# Minibinder design against an Alteromonadaceae ACT domain protein

The target was an amino acid-binding ACT domain-containing protein from Alteromonadaceae.

Target sequence: MTHTINLIAQSRPETMERVLRVVRHRGFALNAVEMKNCDQSNTVNIQLTVSGERPISNLEHQLKKLYDVTELELNSALSQSAVAMNA

Starting binder: SRTITIRLESKSPEALAAAAIRFGSMLAGGGPSKEELARAAREIKRKYPDAGFPIVIEVEEEPDNN

Predicted structure:
Amino acid sequence: MTHTINLIAQSRPETMERVLRVVRHRGFALNAVEMKNCDQSNTVNIQLTVSGERPISNLEHQLKKLYDVTELELNSALSQSAVAMNA
Amino acid sequence: SRTITIRLESKSPEALAAAAIRFGSMLAGGGPSKEELARAAREIKRKYPDAGFPIVIEVEEEPDNN
């Protein structure tokens, strides 16, 4: 099952690593990442596409606890599958 | 001001994570140039040749009304 998670986080050198470490420790496979940053902002918008059979709420709960994460929205759709993006 | 969008996809979660961490750190370091981003993408693809990356980098500049 594929899930899409949208985060707004502080744009710090260690932020992405901390986020992705949680994803791995909760047993989800990382399929895609999008990051968007305006150079006038100290925040980064992160979209994670992850897959796994465990309840996504476990991952969501842990990501919300990260100090750097200010907002999180889960946009899981059971029928939405990650498709290869144009290259 | 600039908005930088980086989209990463790979069949290798390890390569994907490494690339995401690299680009995330670059963005936090204060607005990397297009050239720096392109070089990092090439280095990542060389380090993980079997990852099957698309790495898409889009730089959108808003005009300053000066």

All structures and binding effects described here were predicted by computation, and none was measured experimentally.

Mutant 1. Glu9Ala and Glu14Arg were made in the starting binder. Glu9, in the first strand, had rested against target Ala32, while Glu14, in the first helix, had no lasting contact with the target. The changes yielded a binder predicted to grip the target more firmly than the starting design. Ala9 only grazed target Asn31 and Ala32, and Arg14 found no stable partner, so the contacts did not explain the gain. This mutant, with both changes, became the current lead.

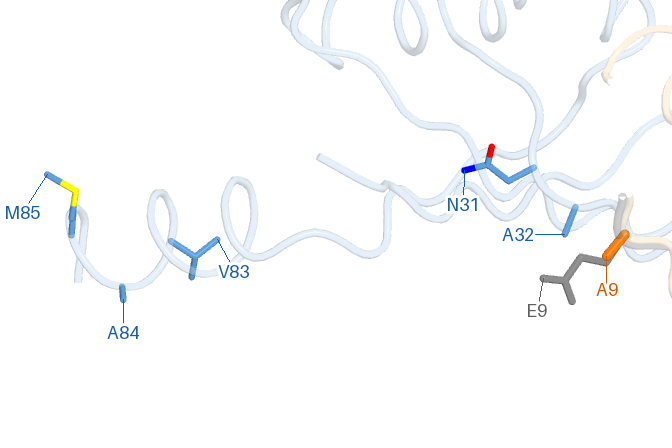
Glu9Ala near target Asn31 and Ala32, with the old side chain in gray, the new one in orange and target residues in blue. Throughout, dashed lines are the polar contacts of just the one model drawn; the description keeps to bonds found in a majority of the models.

Mutant 2. Arg7Glu and Ser10Pro altered the binder's first strand, where Arg7 had formed a salt bridge with target Glu34 and Ser10 had brushed target Asn31. Following these changes, the complex showed severely impaired predicted binding, and the current lead was kept. Glu7 lay against Glu34, Pro10 made no lasting contact, and binder Ile21 lost target Met16, although binder Leu8 gained packing against target Val33. Repulsion between the glutamates was a likely cause, as was proline's poor fit in a strand, but the two could not be separated.

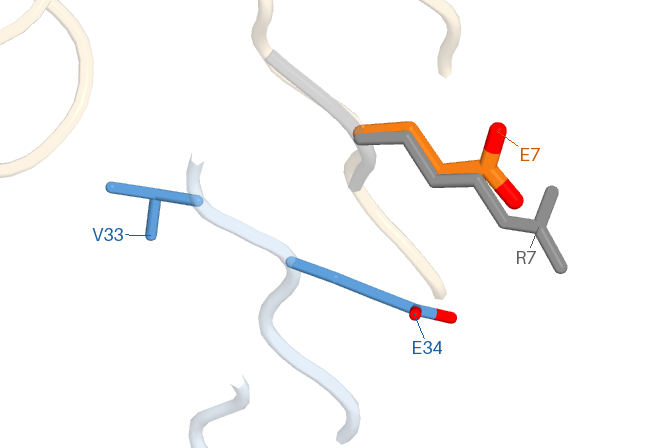
Arg7Glu beside target Val33 and Glu34.

Mutant 3. The binder received Leu8Met and Phe23Leu. Strand residue Leu8 had shared a backbone hydrogen bond with target Val33, and helix residue Phe23 had leaned on target Met35. Adding the pair was expected to make binding about the same, and the current lead stayed. Met8 kept the bond and packed against Val33, while Leu23 scarcely reached Met35. Binder Ala9, Ser10 and Pro13 gained contacts with target Ala32, Asn31 and Leu30, respectively. These gains may have offset the thinner cover over Met35.

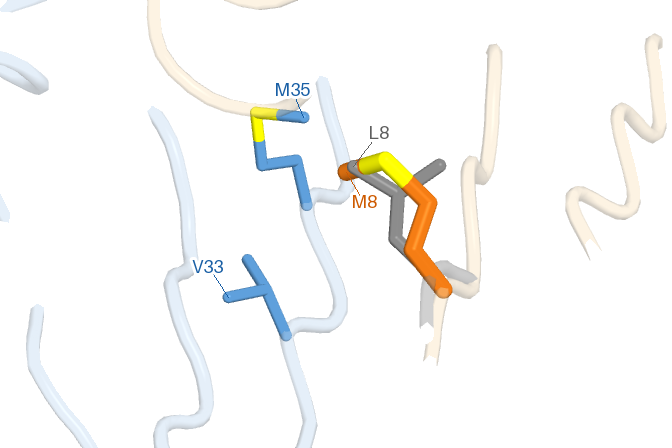
Leu8Met with target Val33 and Met35.

Mutant 4. Ala17Phe and Ala28Tyr put aromatic rings on the binder's first helix. Ala17 had lightly touched target Leu20 and Leu30, and Ala28 had sat against target Arg12 and Pro13. The resulting binder was predicted to grip less firmly than the current lead and was set aside. Phe17 packed against target Leu20, Arg24 and Leu30, Tyr28 kept the old partners, and binder Leu27 gained a backbone hydrogen bond to target Ser11. However, binder Ala20 and Ile21 both lost target Met16, suggesting that the added bulk had shifted the helix off that hydrophobic residue.

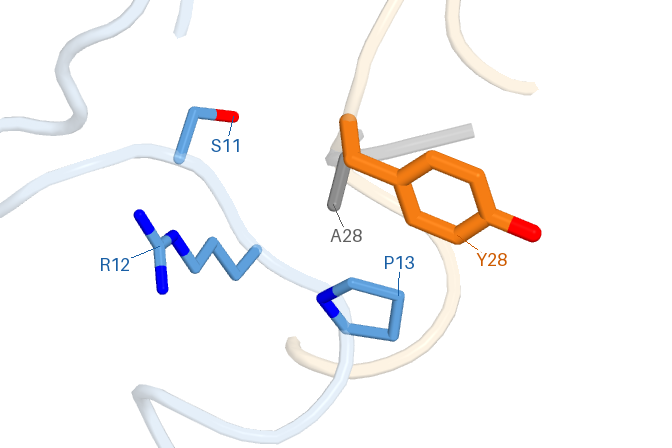
Ala28Tyr near target Ser11, Arg12 and Pro13.

Mutant 5. Gly24Leu and Ser25Gly changed neighbors in the same binder helix, which had made only glancing contact with target Met35 and Pro13, respectively. Following the changes, the modelled complex showed impaired binding relative to the current lead, and neither was kept. Leu24 reached target Thr15, Met16, Met35 and Val44, while Gly25 still grazed Pro13. Leucine may have overfilled a narrow space, or the glycine at its new position may have loosened the helix.

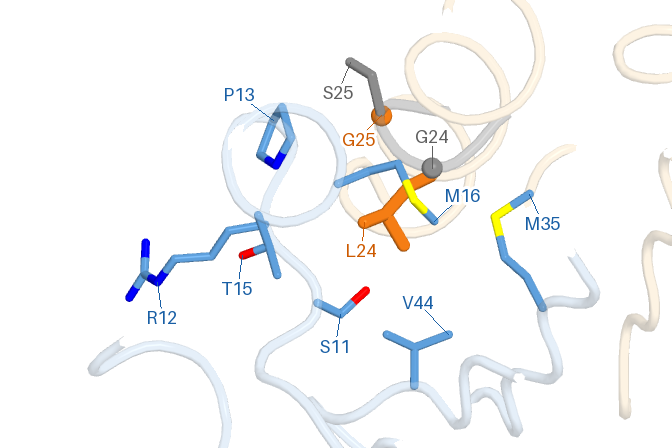
Gly24Leu and Ser25Gly among target Pro13, Thr15, Met16, Met35 and Val44.

Mutant 6. Leu16Trp and Ser25Phe enlarged two binder helix residues. Leu16 had lain across target Leu30, Asn31, Ala32 and Val33, and Ser25 had just reached target Pro13. Adding them to the current lead was predicted to make binding much weaker, so both were dropped. Trp16 met the same residues and Phe25 pressed on Pro13, but binder Ala20 lost target Val33 and binder Ile21 lost target Met16. One or both rings probably propped the middle of the helix away from the target.

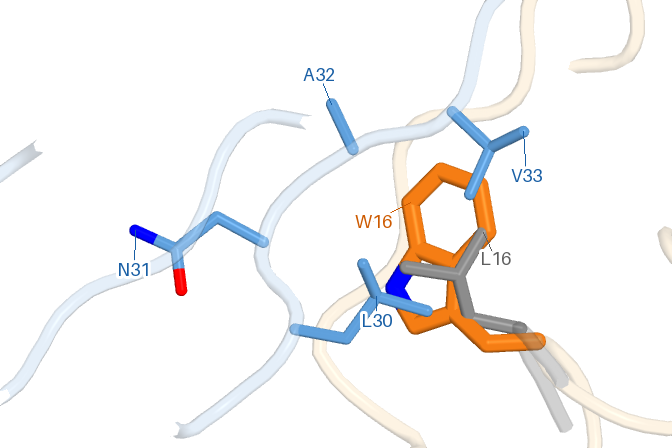
Leu16Trp against target Leu30, Asn31, Ala32 and Val33.

Mutant 7. Arg7His was paired with Ala20Asp. Binder Arg7 had made the salt bridge to target Glu34, and Ala20, on the binder helix, had nestled against target Met16 and Val33. The pair yielded a binder computed to grip far less firmly than the current lead, which was retained. No reliable bound arrangement emerged, so the new contacts were unknown. Forcing a charged aspartate into a hydrophobic patch was a plausible cause, though His7 may have contributed.

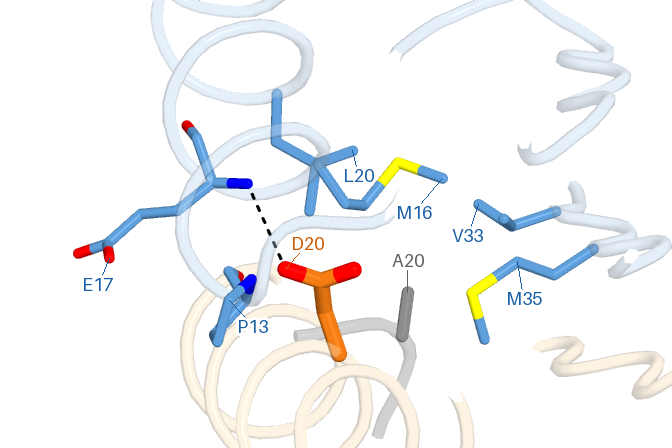
Ala20Asp with target Met16, Leu20, Val33 and Met35.

Mutant 8. Ala20Pro and Leu27Phe both fell in the binder's first helix, where Ala20 had contacted target Met16 and Val33, and Leu27 target Met35 and Asn37. Following these changes, predicted binding was greatly impaired, and the current lead stood. The mutant could not be placed on the target with confidence. Proline, which lacks the backbone NH needed for helical hydrogen bonding, may have distorted the helix, and the larger Phe27 may have added crowding.

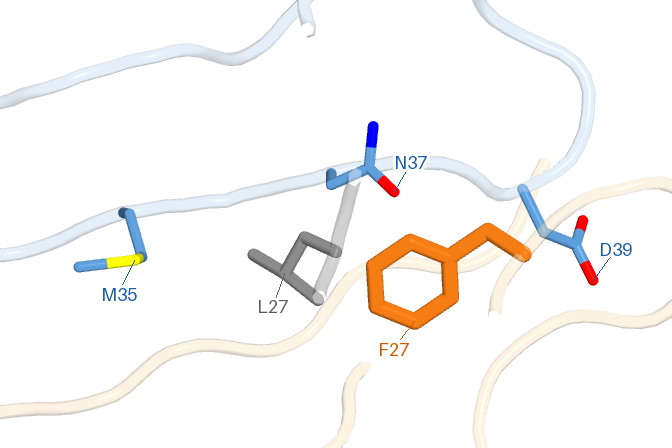
Leu27Phe, overlaid on the earlier design's pose, near target Met35, Asn37 and Asp39.

Mutant 9. Ile4Thr and Pro54Thr changed the binder's first and second strands. Ile4 had shared a backbone hydrogen bond with target Asn37, whereas Pro54 had no persistent target contact. Adding the two threonines was predicted to make binding tighter, and this mutant became the current lead. Thr4 preserved the backbone bond, and Thr54 likewise had no persistent partner on the target, so the contacts offered no clear explanation. Threonine suits β-strands and might have steadied the binder's own sheet, but neither change was tested alone.

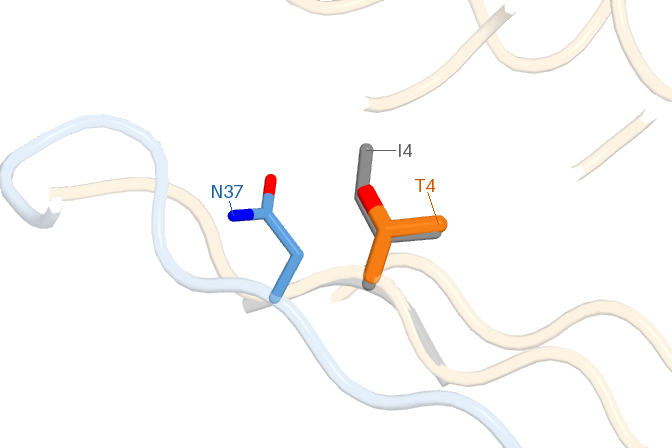
Ile4Thr beside target Asn37.

Mutant 10. Ile6Gln was combined with Ser25Phe. In the current lead, strand residue Ile6 had both packed against target Met35 and bonded to its backbone, while Ser25 had skimmed target Pro13. The changes gave a binder expected to hold the target far less firmly, and it was discarded. Gln6 kept the backbone bond but lost the packing, and Phe25 rested on Pro13. A polar amide probably suited Met35 poorly, although Phe25, also present in mutant 6, could have caused some or all of the loss.

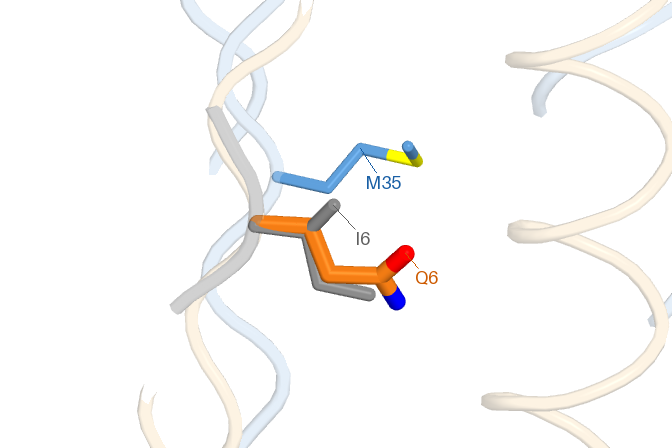
Ile6Gln next to target Met35.

Mutant 11. Thr3Leu and the reversion Ala9Glu were made in the binder's first strand. Thr3 had lain against target Lys36, and Ala9 had brushed target Asn31 and Ala32. Following the changes, the complex showed essentially unchanged predicted binding, so the current lead remained. Leu3 contacted target Cys38 instead, binder Thr5 took up the contact with Lys36, and Glu9 touched the target as lightly as alanine had. Both positions appeared tolerant, which cast doubt on Ala9 as the sole source of the gain in mutant 1.

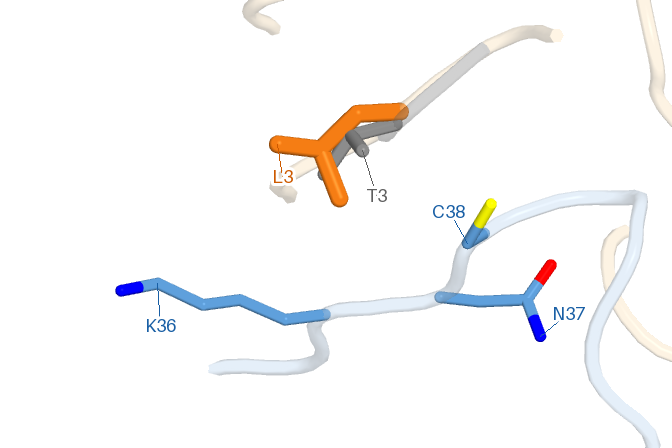
Thr3Leu alongside target Lys36, Asn37 and Cys38.

Mutant 12. The reversion Arg14Glu accompanied Ser25Arg in the binder helix. Arg14 had lacked a regular target partner, and Ser25 had grazed target Pro13. Adding these changes was expected to make little difference to binding, and the current lead was kept. Glu14 also lacked a partner, while Arg25 packed against Pro13. Position 25 thus seemed able to hold a long side chain, perhaps because flexible arginine can turn its charged tip toward solvent.

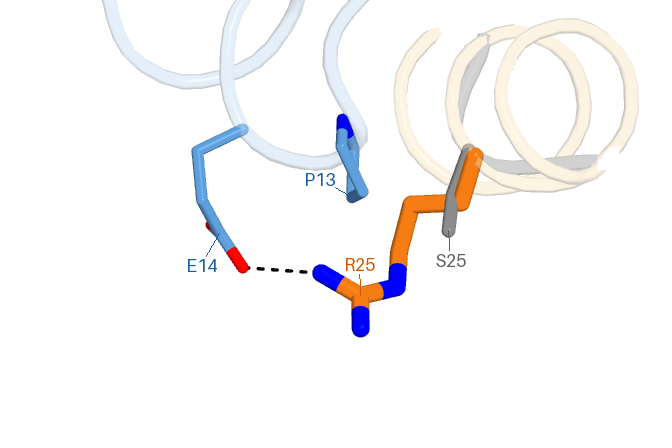
Ser25Arg near target Pro13 and Glu14.

Mutant 13. Ala9Leu and Leu27Met changed the binder's strand and helix. In the current lead, Ala9 had faintly touched target Asn31 and Ala32, and Leu27 had rested on target Met35. The pair yielded a binder predicted to grip about as firmly, and it was not carried forward. Leu9 remained peripheral. Met27 stretched across target Met35, Lys36 and Asn37, but binder Ile6 lost its packing against Met35, so one contact may simply have been traded for another.

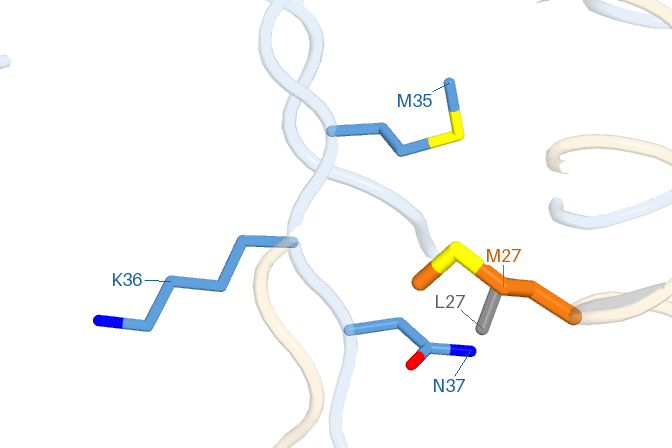
Leu27Met with target Met35, Lys36 and Asn37.

Mutant 14. Thr3Tyr and Thr5Trp replaced binder strand residues that had leaned on target Lys36 and Glu34, respectively. Following these changes, modelled binding was about level with that of the current lead, which stayed in place. Tyr3 packed against target Cys38, and Trp5 lay on Lys36 while hydrogen bonding to Glu34. Binder Ser1 exchanged its packing against target Gln40 for a hydrogen bond. This face of the strand was probably open enough to accept large rings without benefiting from them.

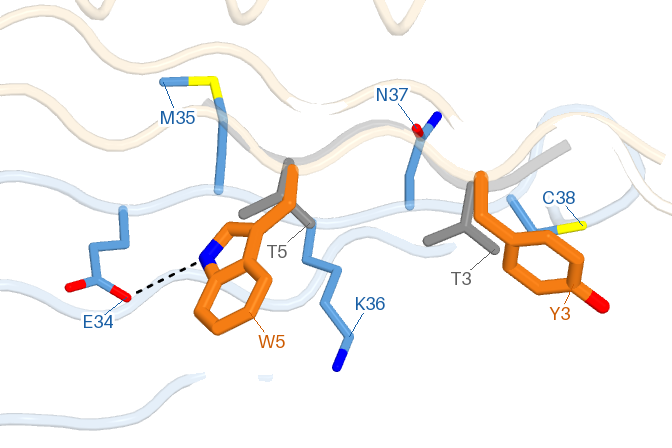
Thr5Trp and Thr3Tyr along the target strand from Glu34 to Cys38.

Mutant 15. Arg7Ser and Ile21Ala shortened two binder side chains. Arg7 had formed the salt bridge with target Glu34, and helix residue Ile21 had covered target Met16 and Glu17. Adding both was predicted to leave binding much the same, and the current lead was retained. Ser7 hydrogen bonded to Glu34, Ala21 kept only Glu17, and binder Ser25 settled against target Pro13. Neither the salt bridge nor the contact between Ile21 and Met16 appeared essential, though the new contacts may have compensated.

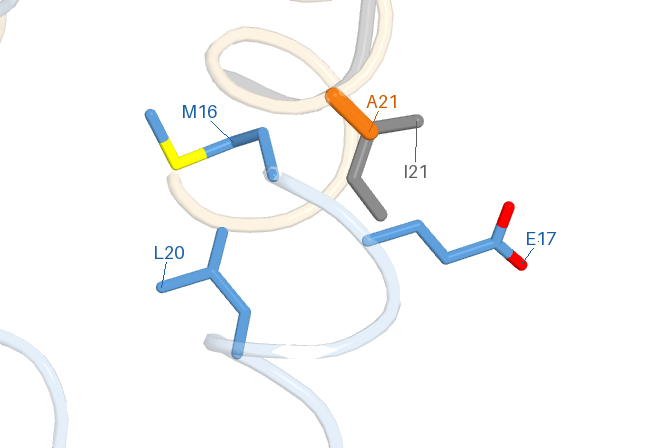
Ile21Ala facing target Met16, Glu17 and Leu20.

Mutant 16. Ala17Tyr and Ile21Asn were made in the binder helix, where Ala17 had just reached target Leu20 and Leu30, and Ile21 had lain on target Met16 and Glu17. They yielded a binder computed to grip less firmly than the current lead, and neither was adopted. Tyr17 packed against target Leu20, Arg24 and Leu30 and hydrogen bonded to the Arg24 backbone, while Asn21 contacted only Glu17. As in mutant 4, a ring at position 17 may have unseated the helix, and polar asparagine may also have been a poor neighbor for Met16.

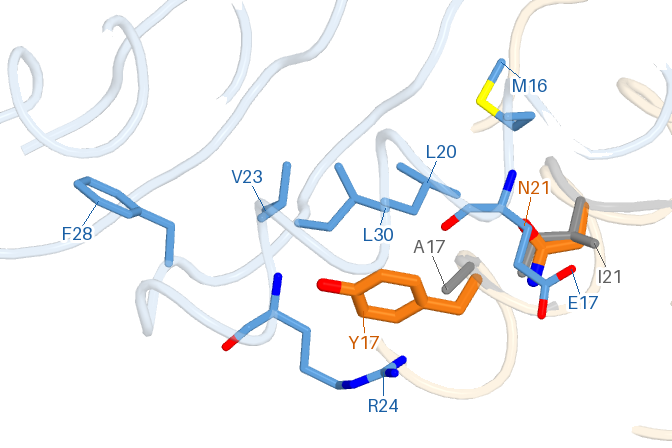
Ala17Tyr and Ile21Asn with target Met16, Glu17, Leu20, Arg24 and Leu30.

The best design overall by predicted binding was mutant 9, which carried Ile4Thr, Glu9Ala, Glu14Arg and Pro54Thr and had a confidently modelled interface.

Final binder: SRTTTIRLASKSPRALAAAAIRFGSMLAGGGPSKEELARAAREIKRKYPDAGFTIVIEVEEEPDNN

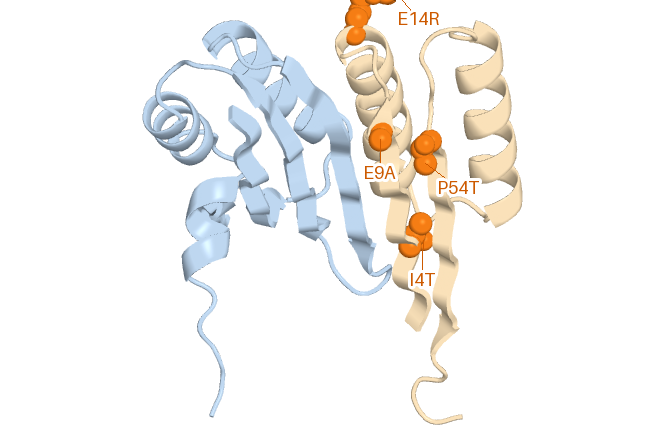
The whole final complex, with the target in pale blue, the binder in pale orange and side chains that differ from the start as orange spheres.

The predictions favored a binder that paired one strand with the target's strand and laid a helix over the adjoining hydrophobic surface. Binder residues 2, 4, 6 and 8 made backbone hydrogen bonds to target Asp39, Asn37, Met35 and Val33, respectively. Strand-compatible residues suited this stretch, with hydrophobic Ile6 also packing against Met35. Binder positions 3, 5 and 9 accepted varied side chains, and position 7 took either arginine or serine opposite target Glu34.

On the binder helix, the favored pattern was Leu16 against target Leu30 to Val33, small residues at 17, 20, 24 and 28, and nonpolar isoleucine or alanine at 21. Hydrophobic residues at binder positions 23 and 27 covered target Met35. Because all changes came in pairs, the features to avoid were inferred: proline at binder position 10 or 20, negative charge at 7 or 20, polar amides at 6 or 21, leucine at 24, glycine at 25, and aromatic rings at 16, 17, 25 or 28. Extra contacts from larger helix side chains never improved predicted binding, and both gains came in mutants that preserved the strand pairing and left the helix's contact face unchanged.